# A nanobody against a phage GroES co-chaperonin

The target was the co-chaperonin GroES (HSP10) from an uncultured Caudovirales phage.

Target sequence: MSEVTPIRKQILVAQIARQTVSSGGIIIEGARSVANNETARVLAIGSEVTDVQVGDEVLLDWAKGSPVTIDGQQRIIIKEEFIIAVIDRD

Starting nanobody, numbered sequentially along the chain: EVQLVESGGGLVQPGGSLRLSCTASGMTSRIKLMGWYRQAPGNQRELAATISNRGNTRYADSVKGRFTISRDKNTVYLQMNSLKPEDTAVYYCHLKKLISPDYLASYWGQGTQVTVSS

The two are predicted to dock like this:
């Protein structure tokens, strides 16, 4: 099993698949459509990253991410500057 | 299974120092984050400090400048200087470990009491 460690200000994330629930209770599991409602989990950070930590859930500009495949799984590497926000969920 | 063993708590006078340590043992592969949370009587458990496997640190505002987190392999340390009565709490070692391609699991120690009183 391979382990990837981002360098400098790079961040490794995994996209979070979420069920989308409308006000009418309709669930759209696993679908990706318009990007700005999808979030990611920070799995690893480069040594120069200062604004996020491992384990954070984040919003990011998906157009700026570089897709990579690690052990058959697609992940995203993205520069810290393209992380938009850290999400607090209770 | 991973286990966490804390040590270093105790009673000190205000202005004193303590150094906490915590060693992770067992299934310690893919530990991405280690740190310390604390819980005072009547309060919720709160973050004190974290350190990533790359050395990136985060501190609660209430301890910044007084506490220093460091890590050597699977052992994390918290150097607590200039201790105040408000720092009195049970301090819990915490880690996050990657257990599947996209899931970080949390593991907790049993806690060590730190008491700051004159």
């Amino acid at each position: 099993m391979s382990e990837v460690t981002p360098i400098r200000k790079q961040i490794l994330v995994a996209q979070i698949a979420r069920q989308t629930v409308s006000s009418g209770g309709i669930i759209i599991e696993g679908a990706r459509s318009v990007a700005n409602n999808e979030t990611a989990r920070v799995l690893a950070i480069g040594s120069e990253v200062t604004d996020v930590q491992v384990g954070d859930e984040v919003l990011l500009d998906w157009a700026k991410g570089s897709p990579v495949t690690i052990d058959g799984q697609q992940r995203i590497i993205i520069k810290e500057e393209f992380i938009i926000a850290v999400i607090d969920r209770d | 299974e991973v286990q966490l063993v804390e040590s270093g708590g105790g009673l000190v006078q205000p202005g004193g120092s303590l150094r906490l340590s915590c060693t992770a043992s067992g299934m310690t592969s893919r530990i991405k984050l280690m740190g310390w949370y604390r819980q005072a009587p009547g309060n919720q458990r709160e973050l004190a400090a974290t350190i990533s496997n790359r050395g990136n640190t985060r501190y609660a505002d209430s301890v910044k400048g007084r506490f220093t987190i460091s890590r050597d392999k699977n052992t994390v340390y918290l150097q607590m200087n200039s201790l105040k009565p408000e720092d009195t709490a049970v301090y819990y070692c915490h880690l996050k470990k990657l257990i599947s391609p996209d899931y970080l699991a949390s593991y907790w120690g049993q806690g060590t009491q730190v008491t700051v009183s004159s």

All structures and binding effects described here were predicted by computation, and none was measured.

## CDR1, CDR2 and the surface around target Gln53

The first trial made Leu33Arg/Asn53Leu/Leu98Phe in the starting nanobody, and predicted affinity fell sharply. Binder Leu33 had rested against target Gln53 and Val54, while binder Asn53 and Leu98 only grazed target Glu3 and Leu43, respectively. The variant could not be placed reliably on the target, so we had no new contacts to inspect. A charged arginine may have been a poor match for the valine, but any of the three substitutions could have been responsible.

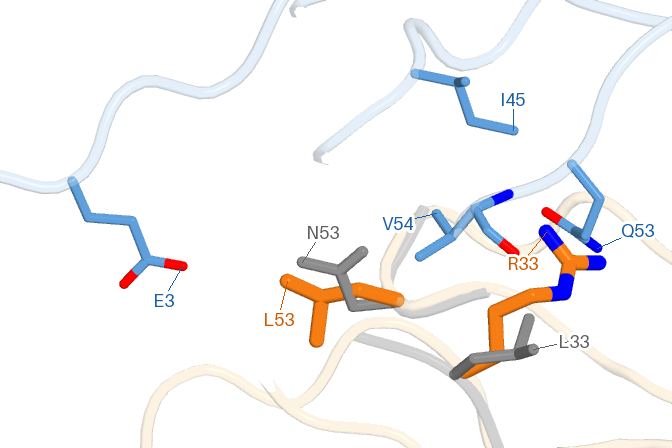
Leu33Arg and Asn53Leu near target Glu3, Ile45, Gln53 and Val54, with the variant overlaid on the earlier pose, old side chains in gray, new ones in orange and target residues in blue. Dashes in these pictures mark polar contacts in a single prediction; the text follows the consensus of the predictions, so the two can differ.

The second trial, Ile51Leu/Arg54Ala/Arg58Lys, was predicted to impair binding. In the current lead, still the starting design, binder Ile51 hardly reached target Gln53, and binder Arg54 lay against target Thr5. Binder Arg58 leaned on Gln53 and formed a salt bridge with target Asp56. Again the binding mode was uncertain. Lysine kept the charge at 58, whereas alanine gave up both charge and reach at 54, making that a plausible but unproven cause.

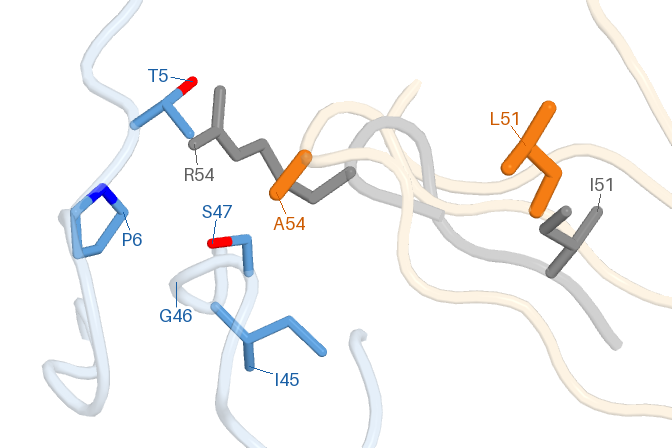
Arg54Ala and Ile51Leu, shown with target Thr5, Pro6, Ile45, Gly46 and Ser47.

With Leu33Trp alone, in trial 3, the nanobody was predicted to bind much more weakly. No dependable complex emerged. Tryptophan is hydrophobic, like leucine, but its broad, rigid rings probably could not fit where leucine had met target Gln53 and Val54.

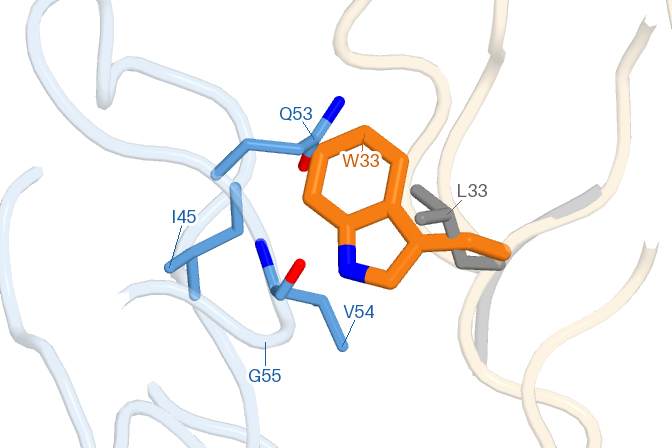
Leu33Trp beside target Ile45, Gln53, Val54 and Gly55, with the variant superimposed on the earlier pose.

Trial 4 paired Lys32Glu/Arg58Asn, and predicted affinity dropped steeply. Binder Lys32 had formed a salt bridge with target Glu3, as binder Arg58 had with target Asp56. The substitutions removed both positive charges and introduced a negative one where it might repel Glu3. Without a trustworthy model of the complex, we could not divide the blame.

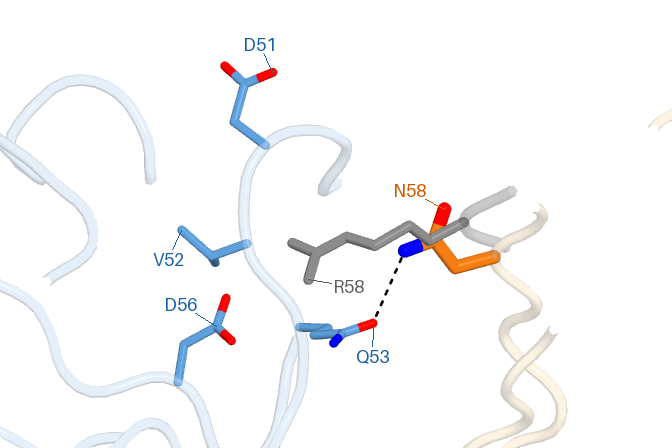
Arg58Asn with target Asp51, Val52, Gln53 and Asp56.

Arg30Phe/Asn56Val/Pro101Trp, in trial 5, was predicted to impair binding severely. Binder Arg30 had touched target Met1 and hydrogen-bonded to its backbone. Binder Asn56 had sat against target Ile45, with hydrogen bonds to the backbone of Gly46, Ser47 and Val49. In CDR3, Pro101 had contacted target Gln73 and bonded through its own backbone to target Arg75. All three loops changed at once and the variant found no clear placement, so the result said little about any one position.

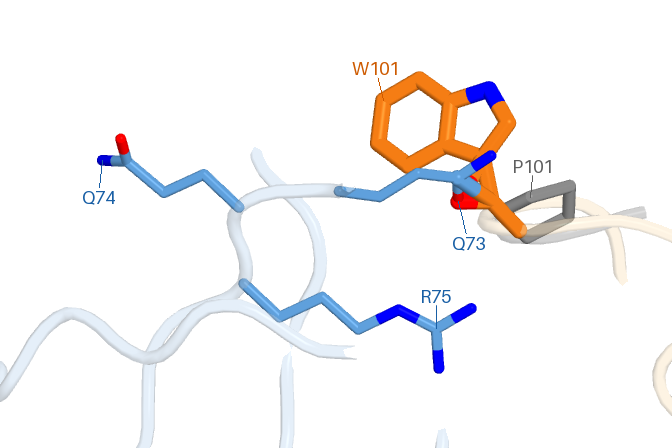
Pro101Trp next to target Gln73, Gln74 and Arg75.

Trial 6 combined Leu33Phe/Ser52Leu/Arg58Asn and gave a large fall in predicted affinity. Binder Ser52 had been just within reach of target Ile45, Gln53 and Val54, so a leucine there, together with a ring at 33, may have crowded the same small area. The salt bridge from position 58 was also no longer possible. These remained guesses, because the complex was poorly defined.

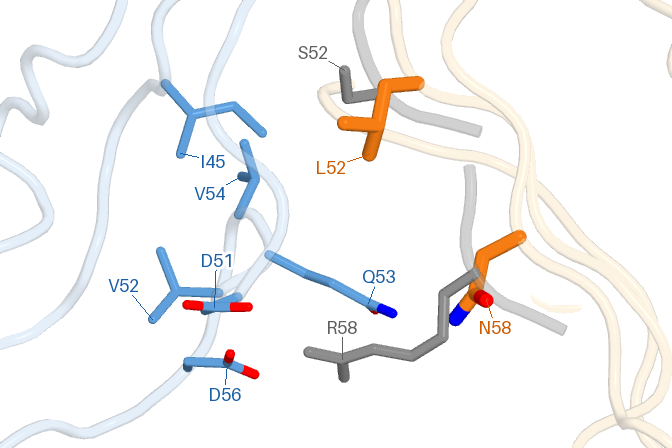
Arg58Asn and Ser52Leu among target Ile45, Asp51, Val52, Gln53, Val54 and Asp56.

Trial 7 made only Arg58Leu, and this variant was predicted to bind far more weakly. It had no reliable pose either. Leucine could in principle still lean on target Gln53, but its side chain can neither pair with target Asp56 nor donate hydrogen bonds. The inference was that this polar part of the target needed the charged end of a long side chain.

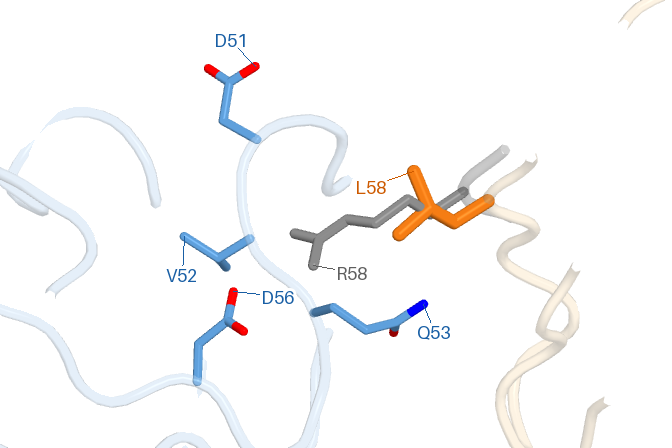
Arg58Leu facing target Asp51, Val52, Gln53 and Asp56.

In trial 8, Leu33Ala was predicted to impair binding greatly. The model could not settle on a complex, and alanine was presumably too short to cover target Gln53 and Val54. Since tryptophan had also been costly on its own, position 33 appeared to need a side chain of about leucine's size and shape.

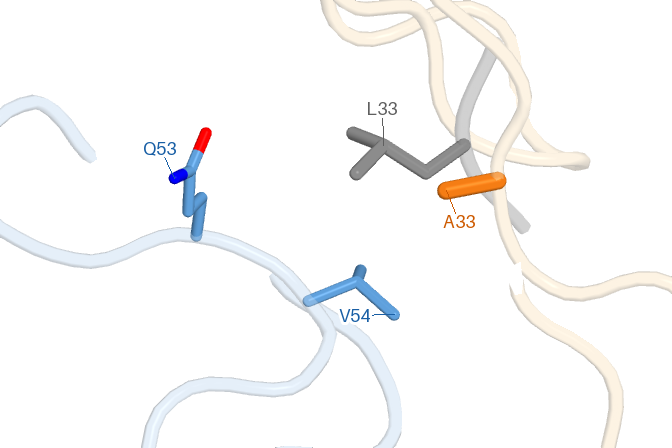
Leu33Ala opposite target Gln53 and Val54.

Trial 9 introduced Lys32Leu, and predicted affinity rose. The salt bridge to target Glu3 disappeared, the new leucine settled against target Leu43, and the nanobody shifted on the target. Binder Arg54 gained a hydrogen bond to target Thr5, while binder Arg58 met target Thr50 and bonded to the backbone of target Val49. Binder Asn56 lost its bonds to the backbone of target Gly46, Ser47 and Val49.

An exposed salt bridge competes with water and is often worth little, whereas two leucines in contact shelter each other's nonpolar surface. That exchange, along with the shift, probably accounted for the gain. This variant became the current lead.

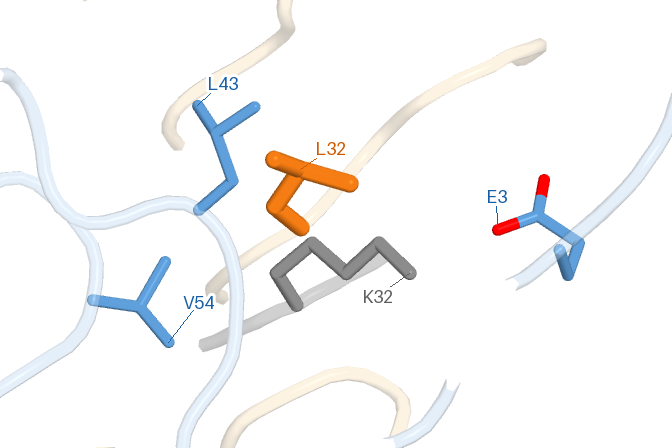
Lys32Leu with target Glu3, Leu43 and Val54.

## The target's N-terminal loop and the patches at Ile45 and Gln73

Arg54Glu, in trial 10, lowered predicted affinity drastically. In the current lead, binder Arg54 lay along target Thr5, hydrogen-bonded to it and could form a salt bridge with target Glu3. The variant had no credible binding mode. Reversing the charge would have set one carboxylate near another, and that repulsion was the likely explanation.

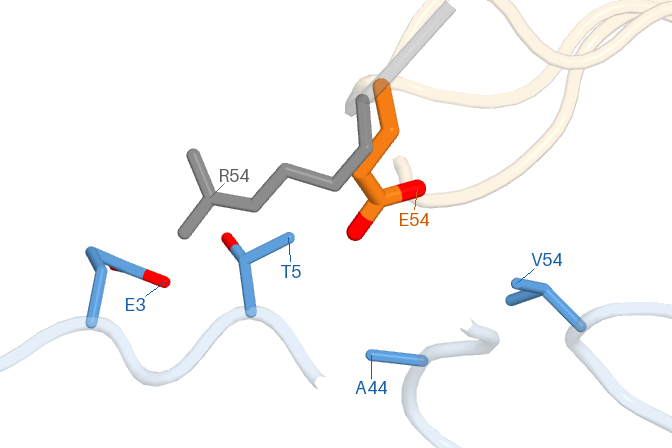
Arg54Glu near target Glu3, Thr5, Ala44 and Val54.

Trial 11, Ser52Thr/Pro101Arg, was predicted to improve binding. Binder Ser52 had only brushed target Val54, but threonine, with its extra methyl group, made proper contact with target Ile45. Binder Arg101 kept proline's contact with target Gln73 and its backbone bond to target Arg75, and added a hydrogen bond to the backbone of target Gln15. Either substitution could have helped, and both were carried forward in the current lead.

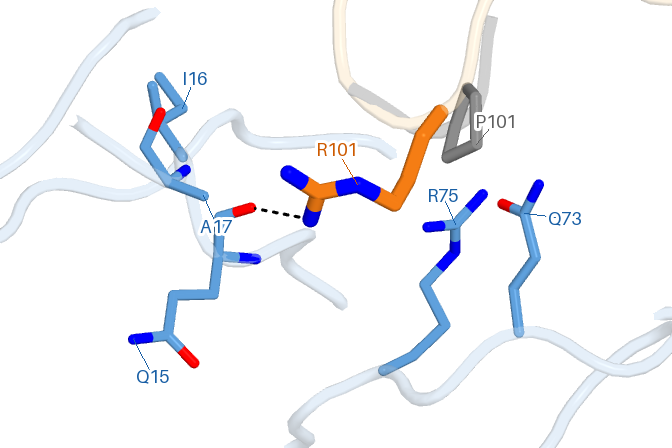
Pro101Arg alongside target Gln15, Ile16, Ala17, Gln73 and Arg75.

In trial 12, the Asn56Phe variant was predicted to bind more weakly. Asparagine had rested on target Ile45, whereas the ring lay against target Thr5, Gly46 and Ser47. Binder Asp102 gained a hydrogen bond to the backbone of target Ala17, but binder Arg58 lost its contact with target Gln53. The ring may have been too large to stay on Ile45, and the polar loop residues it touched would have offered little hydrophobic surface in return. The substitution was not kept.

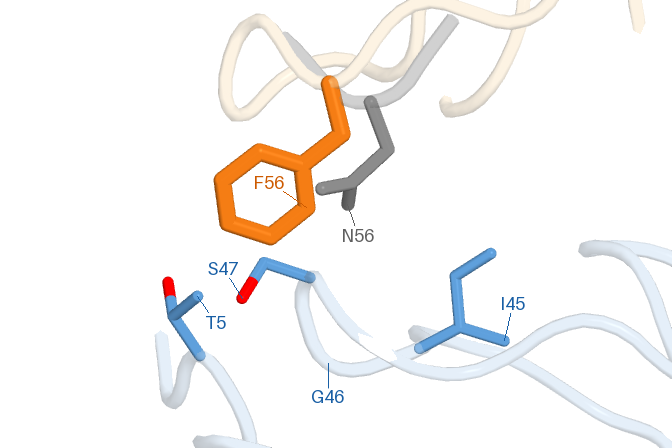
Asn56Phe with target Thr5, Ile45, Gly46 and Ser47.

Trial 13 made Thr52Ser/Lys96Arg/Arg101Pro, and predicted affinity fell. Binder Ser52 touched target Val54 instead of Ile45. The restored Pro101 met target Ala14 and bonded through its backbone to target Arg41, giving up the contacts with Gln15, Gln73 and Arg75. Binder Lys96 had skimmed target Val54 and Gly55, and arginine there made no lasting contact.

Elsewhere, binder Arg54 reached target Val4 and Ala44, binder Leu33 left target Gln53, and binder Arg58 traded target Val49 and Thr50 for a hydrogen bond to Gln53. The outcome was consistent with the value of Thr52 and Arg101 as a pair, although Lys96Arg could have contributed. The current lead was unchanged.

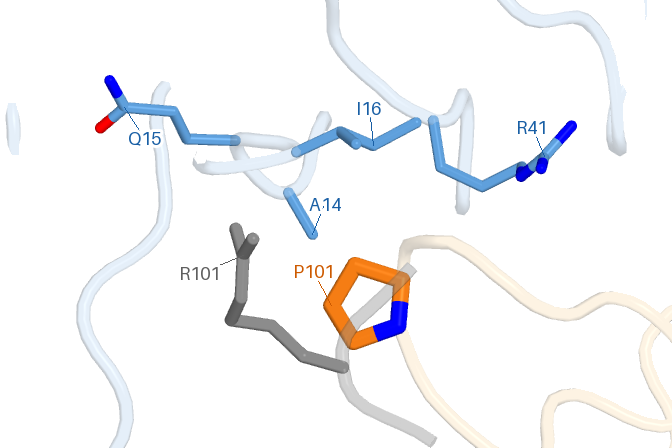
Arg101Pro near target Ala14, Gln15, Ile16 and Arg41, with the old binder overlaid on the new pose.

Trial 14 was the single substitution Arg54Lys, which was predicted to improve binding. Lysine kept both the contact and the hydrogen bond with target Thr5, and it formed a salt bridge with target Glu3, which arginine had not made consistently. Its slimmer tip may have reached the carboxylate more easily. The gain came despite the loss of contact between binder Leu33 and target Val54, and between binder Thr52 and target Ile45. Lys54 joined the current lead.

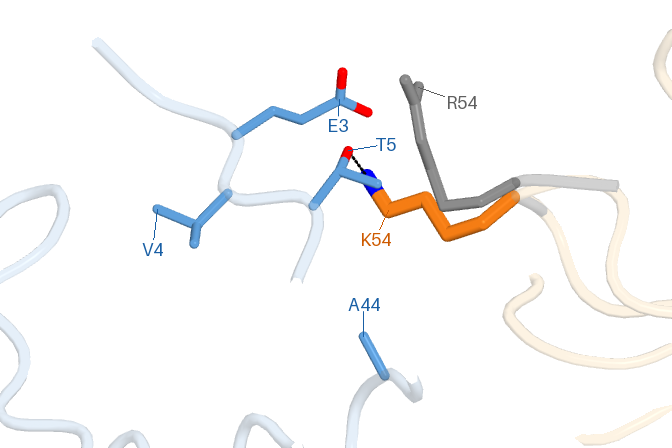
Arg54Lys beside target Glu3, Val4, Thr5 and Ala44.

With Asn53Asp/Asn56Val/Arg101Tyr, in trial 15, the nanobody was predicted to bind more tightly. Binder position 53 made no persistent contact before or after. Binder Val56 stayed on target Ile45, as asparagine had, and also touched target Ser47. Binder Tyr101 gave up arginine's hydrogen bonds to target Gln15 and Arg75, but spread across target Ala14, Gln73 and Arg75 and bonded to the backbone of Gln74. Binder Leu33 and Thr52 regained target Val54 and Ile45, respectively, while binder Lys54 lost its hydrogen bond to target Thr5.

Tyrosine offers a flat face and a hydroxyl group, a reasonable match for this largely polar surface, and valine is a compact partner for isoleucine. Valine had also appeared in trial 5, but with different companions and before the pose shifted. No substitution here could be credited separately, and all three entered the current lead.

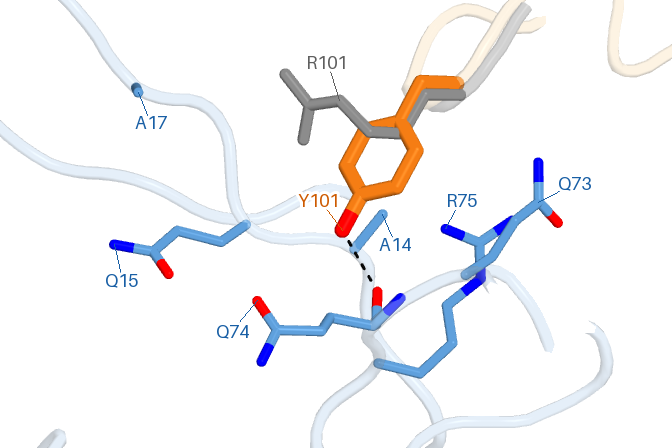
Arg101Tyr with target Ala14, Gln15, Ala17, Gln73, Gln74 and Arg75.

## The target's Val49 to Val52 loop and other sites

Arg58Lys, in trial 16, left predicted affinity essentially unchanged. Arginine had hydrogen-bonded to the backbone of target Val49 and Val52 and rested on target Thr50. Lysine retained only the bond to Val52, and binder Lys54 lost contact with target Ala44. Set against the leucine result, this suggested that a long, positive hydrogen-bond donor mattered more than arginine's full set of contacts. The current lead kept Arg58.

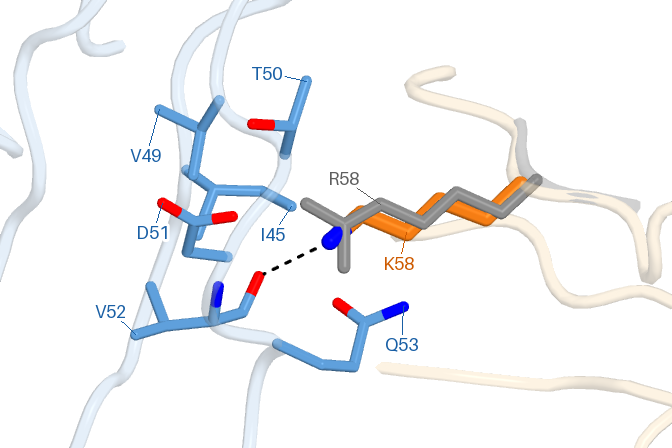
Arg58Lys near target Ile45, Val49, Thr50, Asp51, Val52 and Gln53.

Trial 17, Lys54Ile/Arg58Ser/Tyr101His, was predicted to bind far more weakly. No convincing complex was obtained. Isoleucine could not replace the salt bridge to target Glu3, serine was probably too short to reach the backbone of target Val49 and Val52, and histidine offered a smaller ring to target Ala14, Gln73 and Arg75. Losing both positive charges fitted the earlier pattern, though the three effects could not be separated.

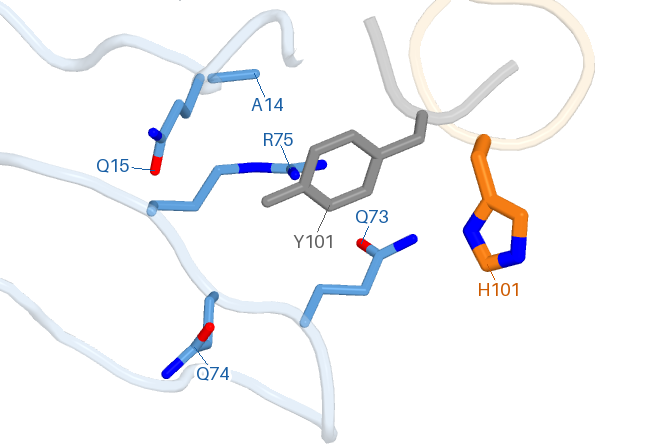
Tyr101His beside target Ala14, Gln15, Gln73, Gln74 and Arg75, with the variant superimposed on the earlier pose.

## The whole interface

The best design overall came from trial 15 and carried Lys32Leu/Ser52Thr/Asn53Asp/Arg54Lys/Asn56Val/Pro101Tyr relative to the start. It was predicted to bind far more tightly than the starting nanobody, and its interface was modelled with confidence.

Final sequence: EVQLVESGGGLVQPGGSLRLSCTASGMTSRILLMGWYRQAPGNQRELAATITDKGVTRYADSVKGRFTISRDKNTVYLQMNSLKPEDTAVYYCHLKKLISYDYLASYWGQGTQVTVSS

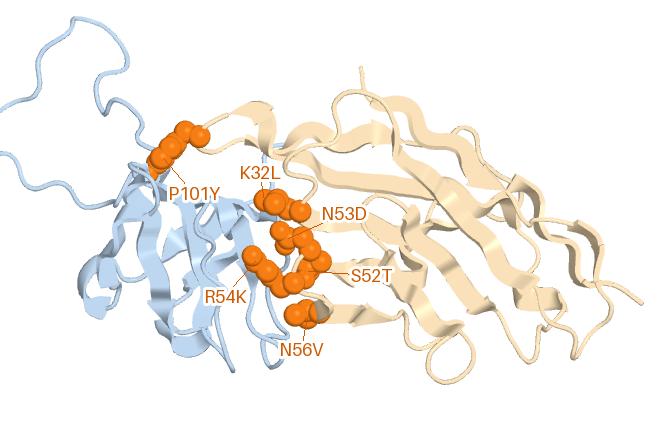
The whole final complex, with the target in pale blue, the binder in pale orange and the side chains that differ from the start as orange spheres.

What did this target want from a binder? The predictions favored modestly sized side chains over its hydrophobic residues: binder Leu32 on target Leu43, Leu33 on target Gln53 and Val54, and Thr52 and Val56 on target Ile45. The two leucines were supported by single substitutions, while Thr52 and Val56 were favored only in combinations.

Around that center, the predictions favored long, positive side chains. At binder position 54, facing target Glu3 and Thr5, lysine was preferred to arginine. At 58, either residue served to bond with the backbone of target Val52. In CDR3, the favored combination placed Tyr101 across target Ala14, Gln73 and Arg75, although other variants with a ring there fared badly. Unchanged binder residues completed the interface, with Thr50 bonding to target Gln53, Asp102 meeting target Ile16 and Arg41, and Leu104 resting on Arg41. Binder Arg30 ended up near the like charge of target Arg75, a possible liability that was not examined on its own.

The substitutions to avoid, by these predictions, were those that made position 33 much larger or smaller, put a negative charge at 54, placed a bulky ring at 56, or left 58 without its long, positive side chain.